Substitutions in a minibinder against FliW

The target was the flagellar assembly factor FliW from Paenibacillus.

Target sequence: MFTCYGLKPIYSFLFFIRRLRGWRWMRLLTSRFGEVEIDKESTYIFSHGLPGFEELQQFAFLPIQEDSHFLFMQSVDQGDLAFIVTNPFEFFSDYEFDLSEAVRDELQIVKDTDVIVLSMVSVQDHIQEATVNLLAPIIINIKHKLARQIILHGSPYSIKHKLFPNNHKEDSQPGKESSTC

Starting binder sequence: QEESSKFSYDRMLRESQRKNIQYFRGLLGMKPLEEYSREEFMQDAKQLIQDFVEKYGIEALKKIPGVNINL

Backbone model:
């Protein structure tokens, strides 16, 4: 077995989780931001992993900043791997899709109050070039702590939607991407 | 007619999403977000990323280092 999660030193982010019960949490050493603690009860099971990382089945969610709309989705199994995720419905008001019965059954989704949707963010050389993957949302049952990244086959969505429009006006980044209705 | 409009589950998911995200943030120890418009959300989100980049550099966002799980 060459899966060595937790055995390699890795960099971590500026996240500070103070817990009332110290033994329920894991301490993470970071060279730039000090020690970070993860609440073990915040771990979610991705029974299919992620596309391209099928072996990584346990993730924790860490806040980037106190008021942040962005989270890190940190692999528990491979400690040097994390992804930025956000709420896509706030960035894209027309974003919509159906959840198949198979996905709802797999994730044990009974009520819509049990579910959140997050989308992966990719940052390139500049913050203005940040993109979000609307083609493959992450569906999370927050009650049962089960999750899956699904692919919206046949949808008009892309893996590289611009998160921030070109900054002339925030109100009308157009046309092609969201003007149905 | 469009089946997705009849299947208003997507619209209800969007409306429930803010409430569910607030609950999820509570599980992570984060304070609830105050009521906001979409325009306020977009402005705040951009500002938060800019503040993070100013403090830690853009490389911190491009290669998000994982965390070392100490046992």
């Amino acid at each position: 077995m060459f899966t060595c999660y937790g055995l390699k030193p890795i960099y971590s982010f500026l996240f500070f989780i103070r817990r009332l019960r110290g033994w329920r949490w894991m301490r993470l050493l970071t060279s730039r931001f000090g020690e970070v603690e993860i609440d073990k009860e915040s771990t979610y099971i991705f029974s299919h992993g992620l596309p391209g990382f099928e072996e990584l089945q346990q993730f924790a969610f860490l806040p980037i900043q106190e008021d942040s709309h962005f989270l890190f989705m940190q692999s528990v199994d491979q400690g040097d791997l994390a992804f930025i995720v956000t709420n896509p419905f706030e960035f894209f008001s027309d974003y919509e899709f159906d959840l198949s019965e198979a996905v709802r059954d797999e994730l044990q989704i009974v009520k819509d109050t049990d579910v959140i949707v997050l989308s992966m963010v990719s940052v390139q050389d500049h913050i203005q070039e940040a993109t979000v993957n609307l083609l493959a949302p992450i569906i999370i049952n927050i009650k049962h702590k089960l999750a899956r990244q699904i692919i919206l086959h046949g949808s008009p969505y892309s893996i590289k939607h611009k998160l921030f429009p070109n900054n002339h006006k925030e109100d009308s980044q157009p046309g092609k991407e969201s003007s149905t209705c | 007619q469009e089946e997705s409009s009849k299947f208003s589950y997507d619209r209800m998911l969007r409306e429930s999403q803010r409430k569910n995200i607030q609950y999820f943030r509570g599980l992570l120890g984060m304070k609830p977000l105050e009521e906001y418009s979409r325009e306020e959300f977009m402005q705040d989100a951009k500002q938060l990323i800019q503040d993070f980049v100013e403090k830690y550099g853009i490389e911190a966002l491009k290669k998000i280092p994982g965390v070392n799980i100490n046992l």

All structures and changes in binding described here were computed, and none was measured.

Design 1. D10Y+R25N was made in the starting binder, the first parent sequence. Loop residue D10 had rested on target F97 near the like-charged D98, and R25 in helix 1 had hydrogen-bonded to the backbone of target E66 and S68. The design ranked far lower. It could not be placed reliably on the target; asparagine may have been too short to keep the arginine's bonds, although the tyrosine could also have interfered.

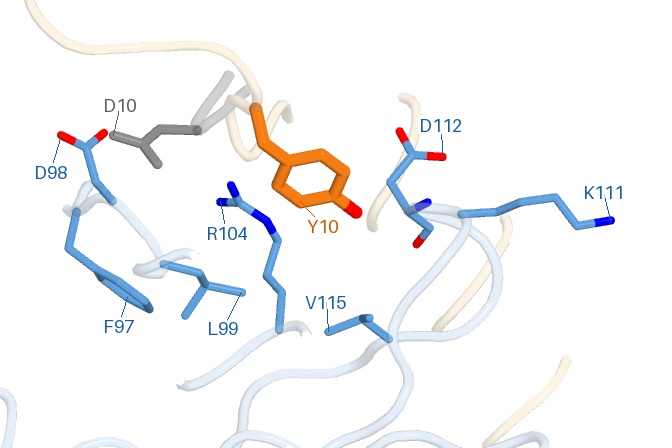
D10Y laid onto the parent's pose near target F97, D98 and L99, with the old side chain gray, the new one orange and target residues blue. Each close-up shows one of several predicted models, with close polar atoms joined by dashes; a bond that most other predictions lack is treated as absent in the text.

Design 2. R38N+L61Y replaced a helix 2 arginine bonded to the backbone of target E90 and F91, and a helix 3 leucine lying against target I84 and V123. Predicted affinity fell. In a shifted pose, N38 only grazed target E90, and Y61 kept target V123 but not I84. Either the lost hydrogen bonds or a poorly fitting ring could have been responsible.

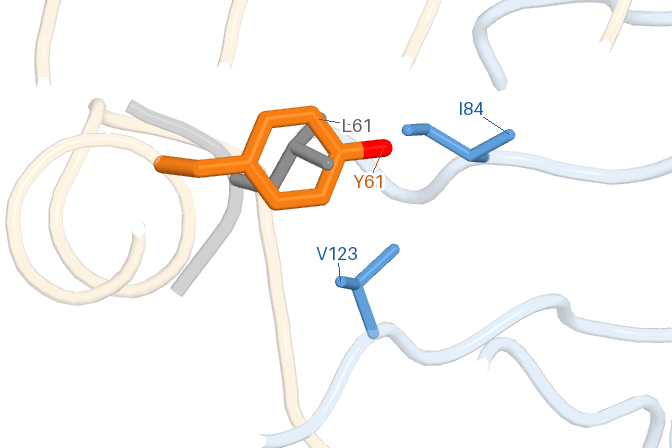
L61Y with target I84 and V123, the old binder laid onto the new pose.

Design 3. R25A+P65R changed the arginine that reached the backbone of target E66 and S68, and a loop proline in slight contact with target A82. The calculation strongly disfavored it. No dependable pose emerged. Both replacements of R25 had now ended this way, suggesting that its long hydrogen-bond donor mattered, though neither was tested alone.

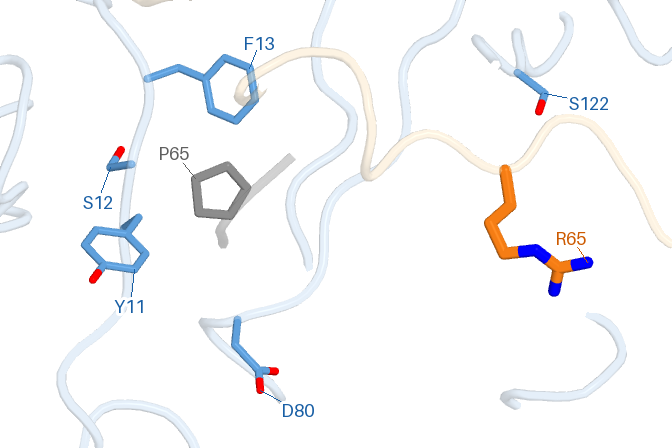
P65R laid onto the parent's pose near target F13, D80 and S122.

Design 4. Q17V+F24V altered helix 1. Q17 had hydrogen-bonded to target N87 and the V117 backbone, while F24 had sat among target Y44, F61, L71, I116 and I142. The design was predicted to bind far more weakly. Its placement was uncertain, but a valine side chain can neither make glutamine's hydrogen bonds nor fill the space of a phenyl ring, and either deficit may have counted.

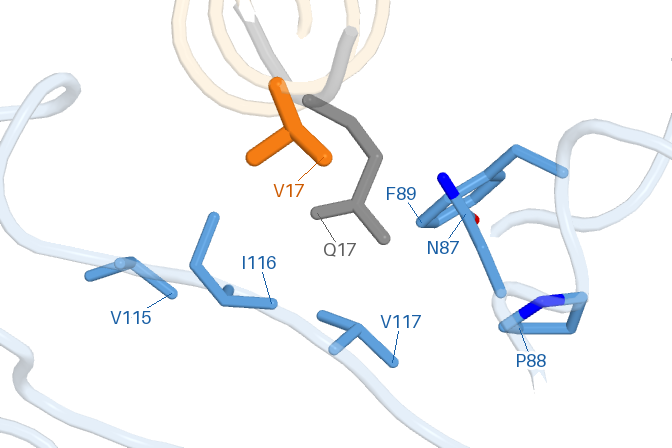
Q17V with target N87, F89, I116 and V117.

Design 5. K6E+A45L changed a loop lysine with no lasting target contact and a helix 2 alanine touching target F70 and F91. The design ranked far higher and became the parent sequence. E6 stayed free, whereas L45 reached target F70, I127 and F164. The pose shifted, giving binder K31 and E34 backbone hydrogen bonds to target E66 and H69 at the cost of some contacts with target E90 and F91. Better filling of a hydrophobic patch by leucine was a plausible reason, although the two substitutions were not separated.

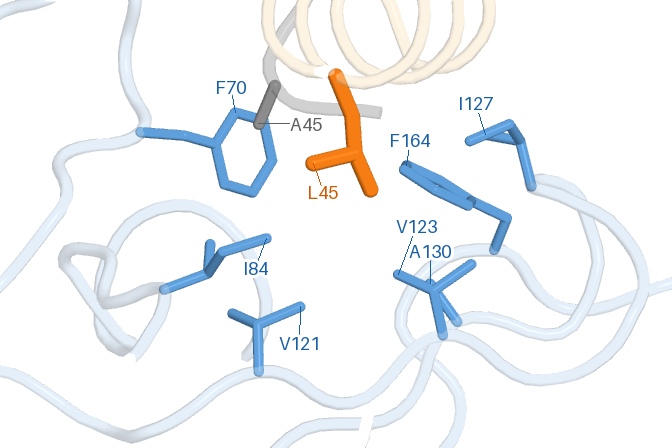
A45L with target F70, I127 and F164, the old binder laid onto the new pose.

Design 6. Q17R+I21Q replaced the glutamine bonded to target N87 and V117 and, a helical turn away, an isoleucine resting on target N87 and I116. Predicted affinity fell steeply. The complex could not be modelled with confidence. Arginine, like valine, may have failed to match the glutamine's bonding geometry, and Q21 would have put a polar group against a nonpolar side chain.

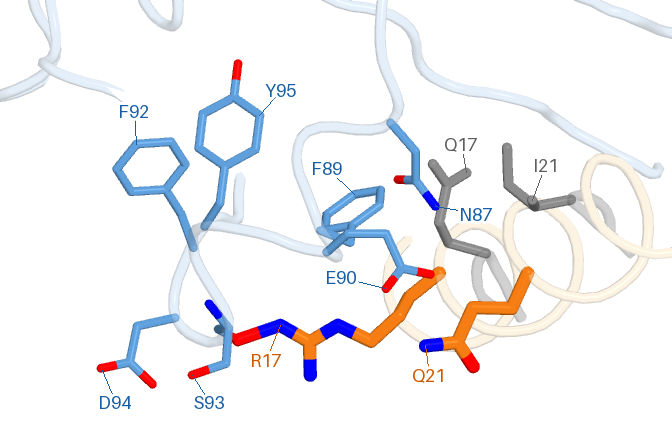
Q17R+I21Q with target N87, F89 and E90.

Design 7. R11E+L28N changed a loop arginine salt-bridged to target E96 and D98, and a helix 1 leucine against target S42, F61 and L71. The design was inferior by the score. E11 held no stable contact, and N28 only brushed the leucine's site. Repulsion from the acidic pair and lost hydrophobic packing were both reasonable explanations.

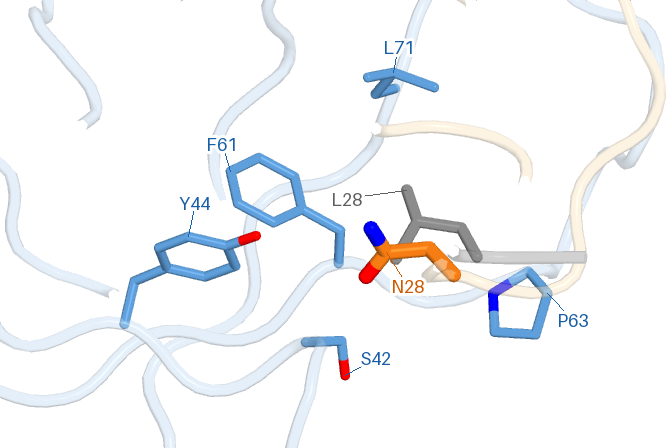
L28N with target S42, F61 and L71.

Design 8. F52L+A60L placed leucines where helix 2 had met target F72 and helix 3 had met target F33. It ranked lower. L52 still touched target F72, while L60 lay against target S31 instead. Losing the pairing of aromatic rings or adding bulk at binder position 60 may have worsened the fit.

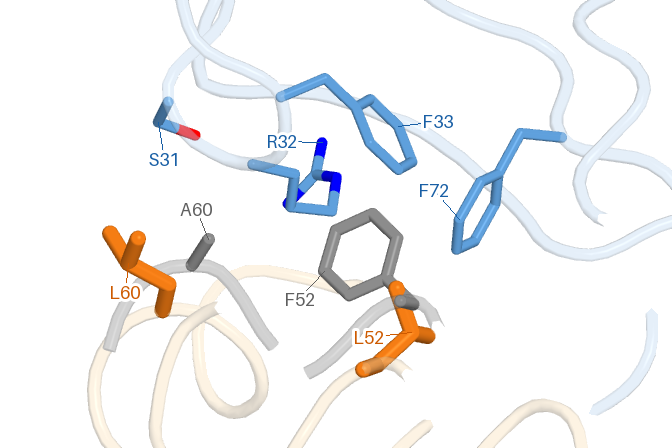
F52L+A60L with target S31, F33 and F72.

Design 9. L27H+L33R replaced a helix 1 leucine loosely near target D39 and I142, and a loop leucine lying on target H69. The design was strongly disfavored by the calculation. H27 remained peripheral. R33 gained a hydrogen bond to target H69, but binder E34 and D44 lost theirs to target H69 and S68, so the arginine may have disturbed more around this target loop than it added.

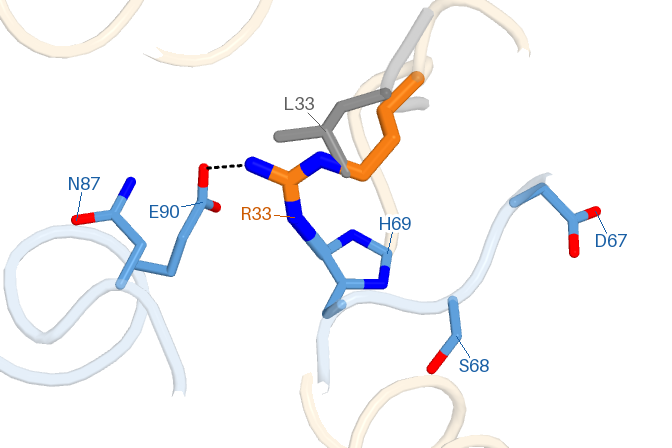
L33R with target D67, S68 and H69.

Design 10. D10N+L13S altered the binder's N-terminal loop. D10 had a backbone hydrogen bond with target L99 and a salt bridge with target R104, and L13 had no consistent partner. Predicted affinity was about unchanged. N10 kept the backbone bond and still touched target R104, while S13 made only marginal contact, suggesting that the salt bridge was dispensable.

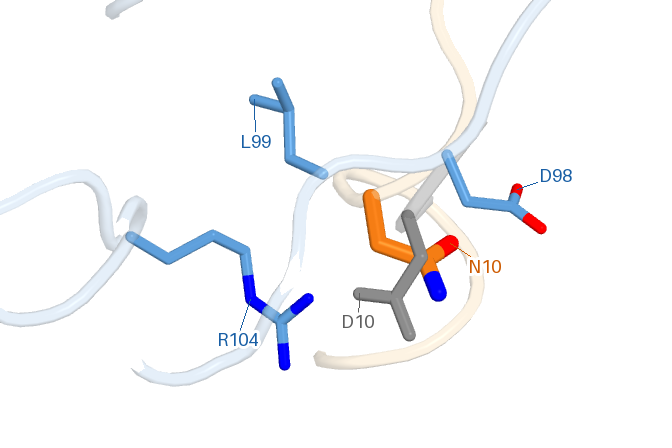
D10N with target D98, L99 and R104.

Design 11. L28T+K46W changed the leucine on target S42, F61 and L71, and a helix 2 lysine alongside target I127. The design ranked far lower. W46 still met target I127, but T28 had no persistent contact. As with asparagine, a small polar residue at binder position 28 probably left the hydrophobic patch uncovered, though a cost from tryptophan could not be excluded.

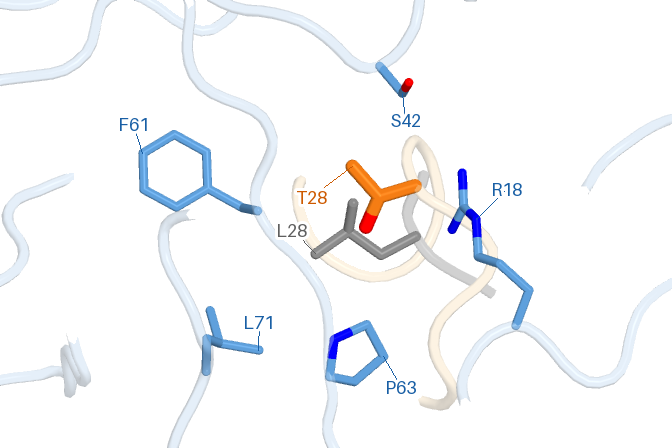
L28T with target S42, F61 and L71.

Design 12. F41L+K63Q replaced a helix 2 phenylalanine against target H69, F91 and F164, and a helix 3 lysine close to the like-charged target R32. It ranked about level with the parent sequence. L41 kept target H69 and F91, and Q63 touched target R32 and D80. Both changes may have been minor, or relieved repulsion may have offset lost packing.

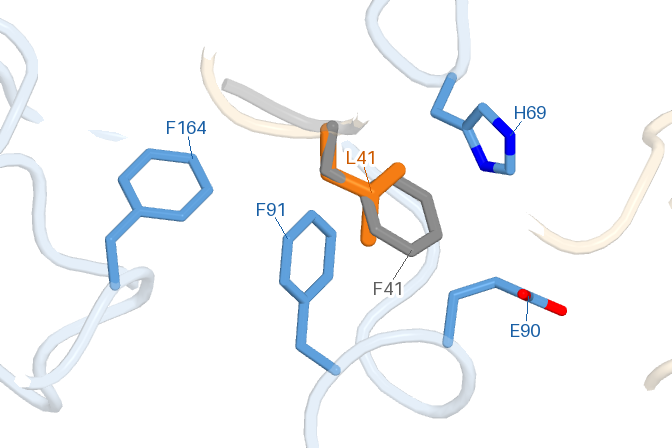
F41L with target H69, F91 and F164.

Design 13. S16L+D51S changed a helix 1 serine hydrogen-bonded to target D112 and a helix 2 aspartate hydrogen-bonded to target Q65. The design was predicted to bind more tightly and became the parent sequence. L16 lay against target D112 without the bond, S51 preserved the bond to target Q65, and binder Y9 and R11 gained packing. A larger surface or higher helix propensity from leucine might have helped, as might removing a charge from the interface, but the effects could not be told apart.

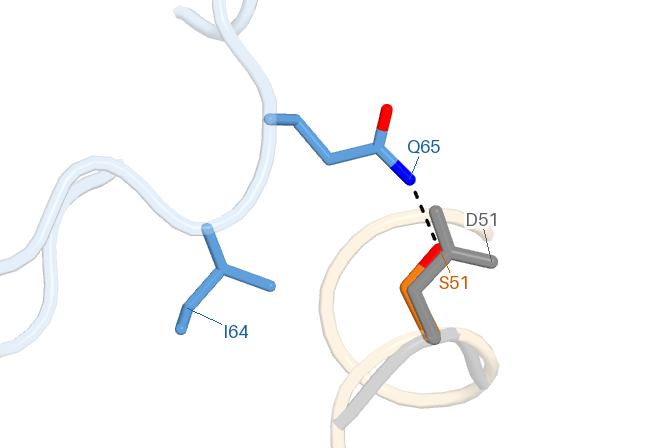
D51S with target I64 and Q65.

Design 14. I21M+L48V replaced the isoleucine on target I116 and a helix 2 leucine among target I64, Q65, F70 and F72. The calculation showed no clear preference. M21 extended to target N87 and L118, while V48 retained only target I64, so a gain at one site may have balanced a loss at the other.

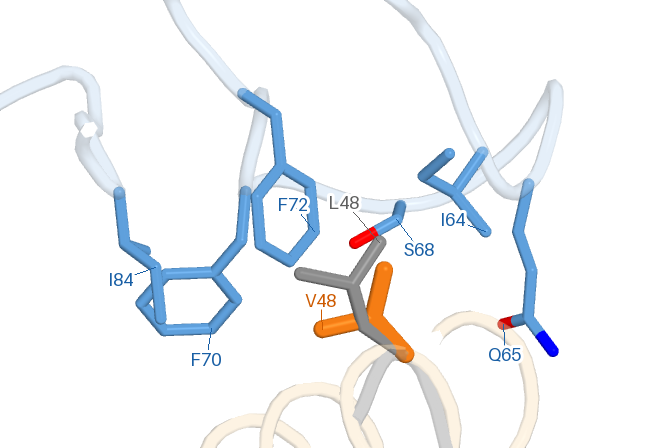
L48V with target I64, Q65, F70 and F72.

Design 15. R38L+V67Q changed an arginine that now only skimmed target F164 and P165, and a C-terminal loop valine resting on target I84. Predicted affinity fell. L38 stayed marginal, Q67 left target I84, and binder G66 and N68 lost backbone pairing with target V123 and D125. The valine may have held this segment in register, although a role for R38 remained possible, since both designs lacking it ranked lower.

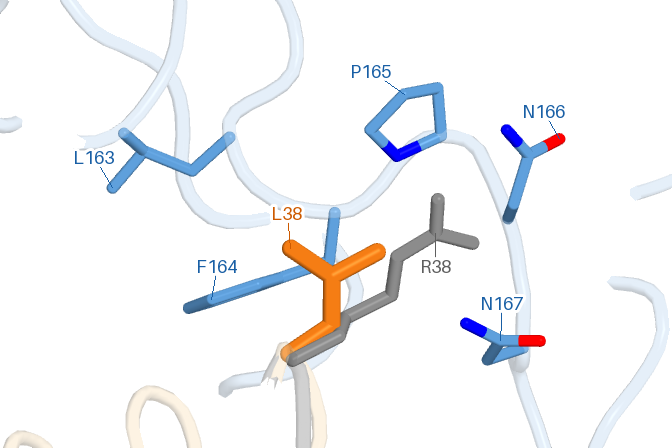
R38L with target L163, F164 and P165.

Design 16. D10M+L13Y replaced the aspartate touching target L99 and R104, and a leucine at the fringe of target F89, Y95 and E96. The design was about equal by the score. M10 kept the backbone bond and spread onto target I109, K111 and D112, while Y13 stayed peripheral. Binder Y9 lost packing on target R104, I109 and V110, so methionine seemed mainly to take over its neighbor's surface.

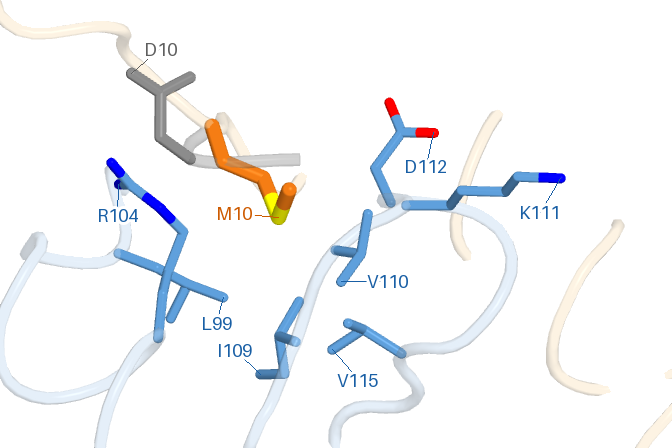
D10M with target L99, R104, I109 and D112.

The best overall was design 13, which carried K6E+S16L+A45L+D51S, ranked far higher than the starting binder and had a confidently predicted interface.

Final binder sequence: QEESSEFSYDRMLRELQRKNIQYFRGLLGMKPLEEYSREEFMQDLKQLIQSFVEKYGIEALKKIPGVNINL

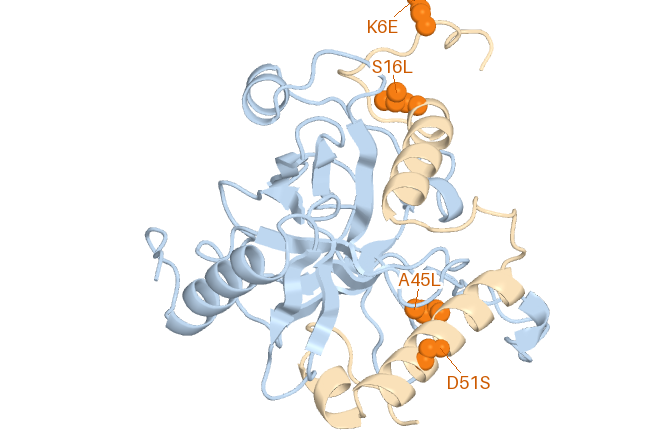
The whole final complex, with the target pale blue, the binder pale orange and the side chains that differ from the start as orange spheres.

Against FliW, the predictions favored hydrophobic packing from two helices, supported by hydrogen bonds to the target's backbone. Because substitutions came in pairs, each positional preference is an inference. On binder helix 1, they favored glutamine at 17 for target N87 and V117, a nonpolar residue at 21, phenylalanine at 24 and leucine at 28 for the patch around target F61 and L71, and arginine at 25 for the backbone of target S68. On helix 2, they favored leucine at 45 among target F70, I127 and F164, and an aromatic ring at 52 against target F72. Leucine at binder position 16 and serine at 51 were favored together.

In the binder's loops, the predictions favored a positive charge at 11 facing target E96 and D98, leucine at 33 on target H69, and valine at 67 on target I84, while binder positions 10 and 13 accepted varied side chains. They disfavored designs that replaced binder Q17 or R25, reversed the charge at 11, shrank the rings at 24 or 52, or put polar side chains at 21, 28, 33 or 67.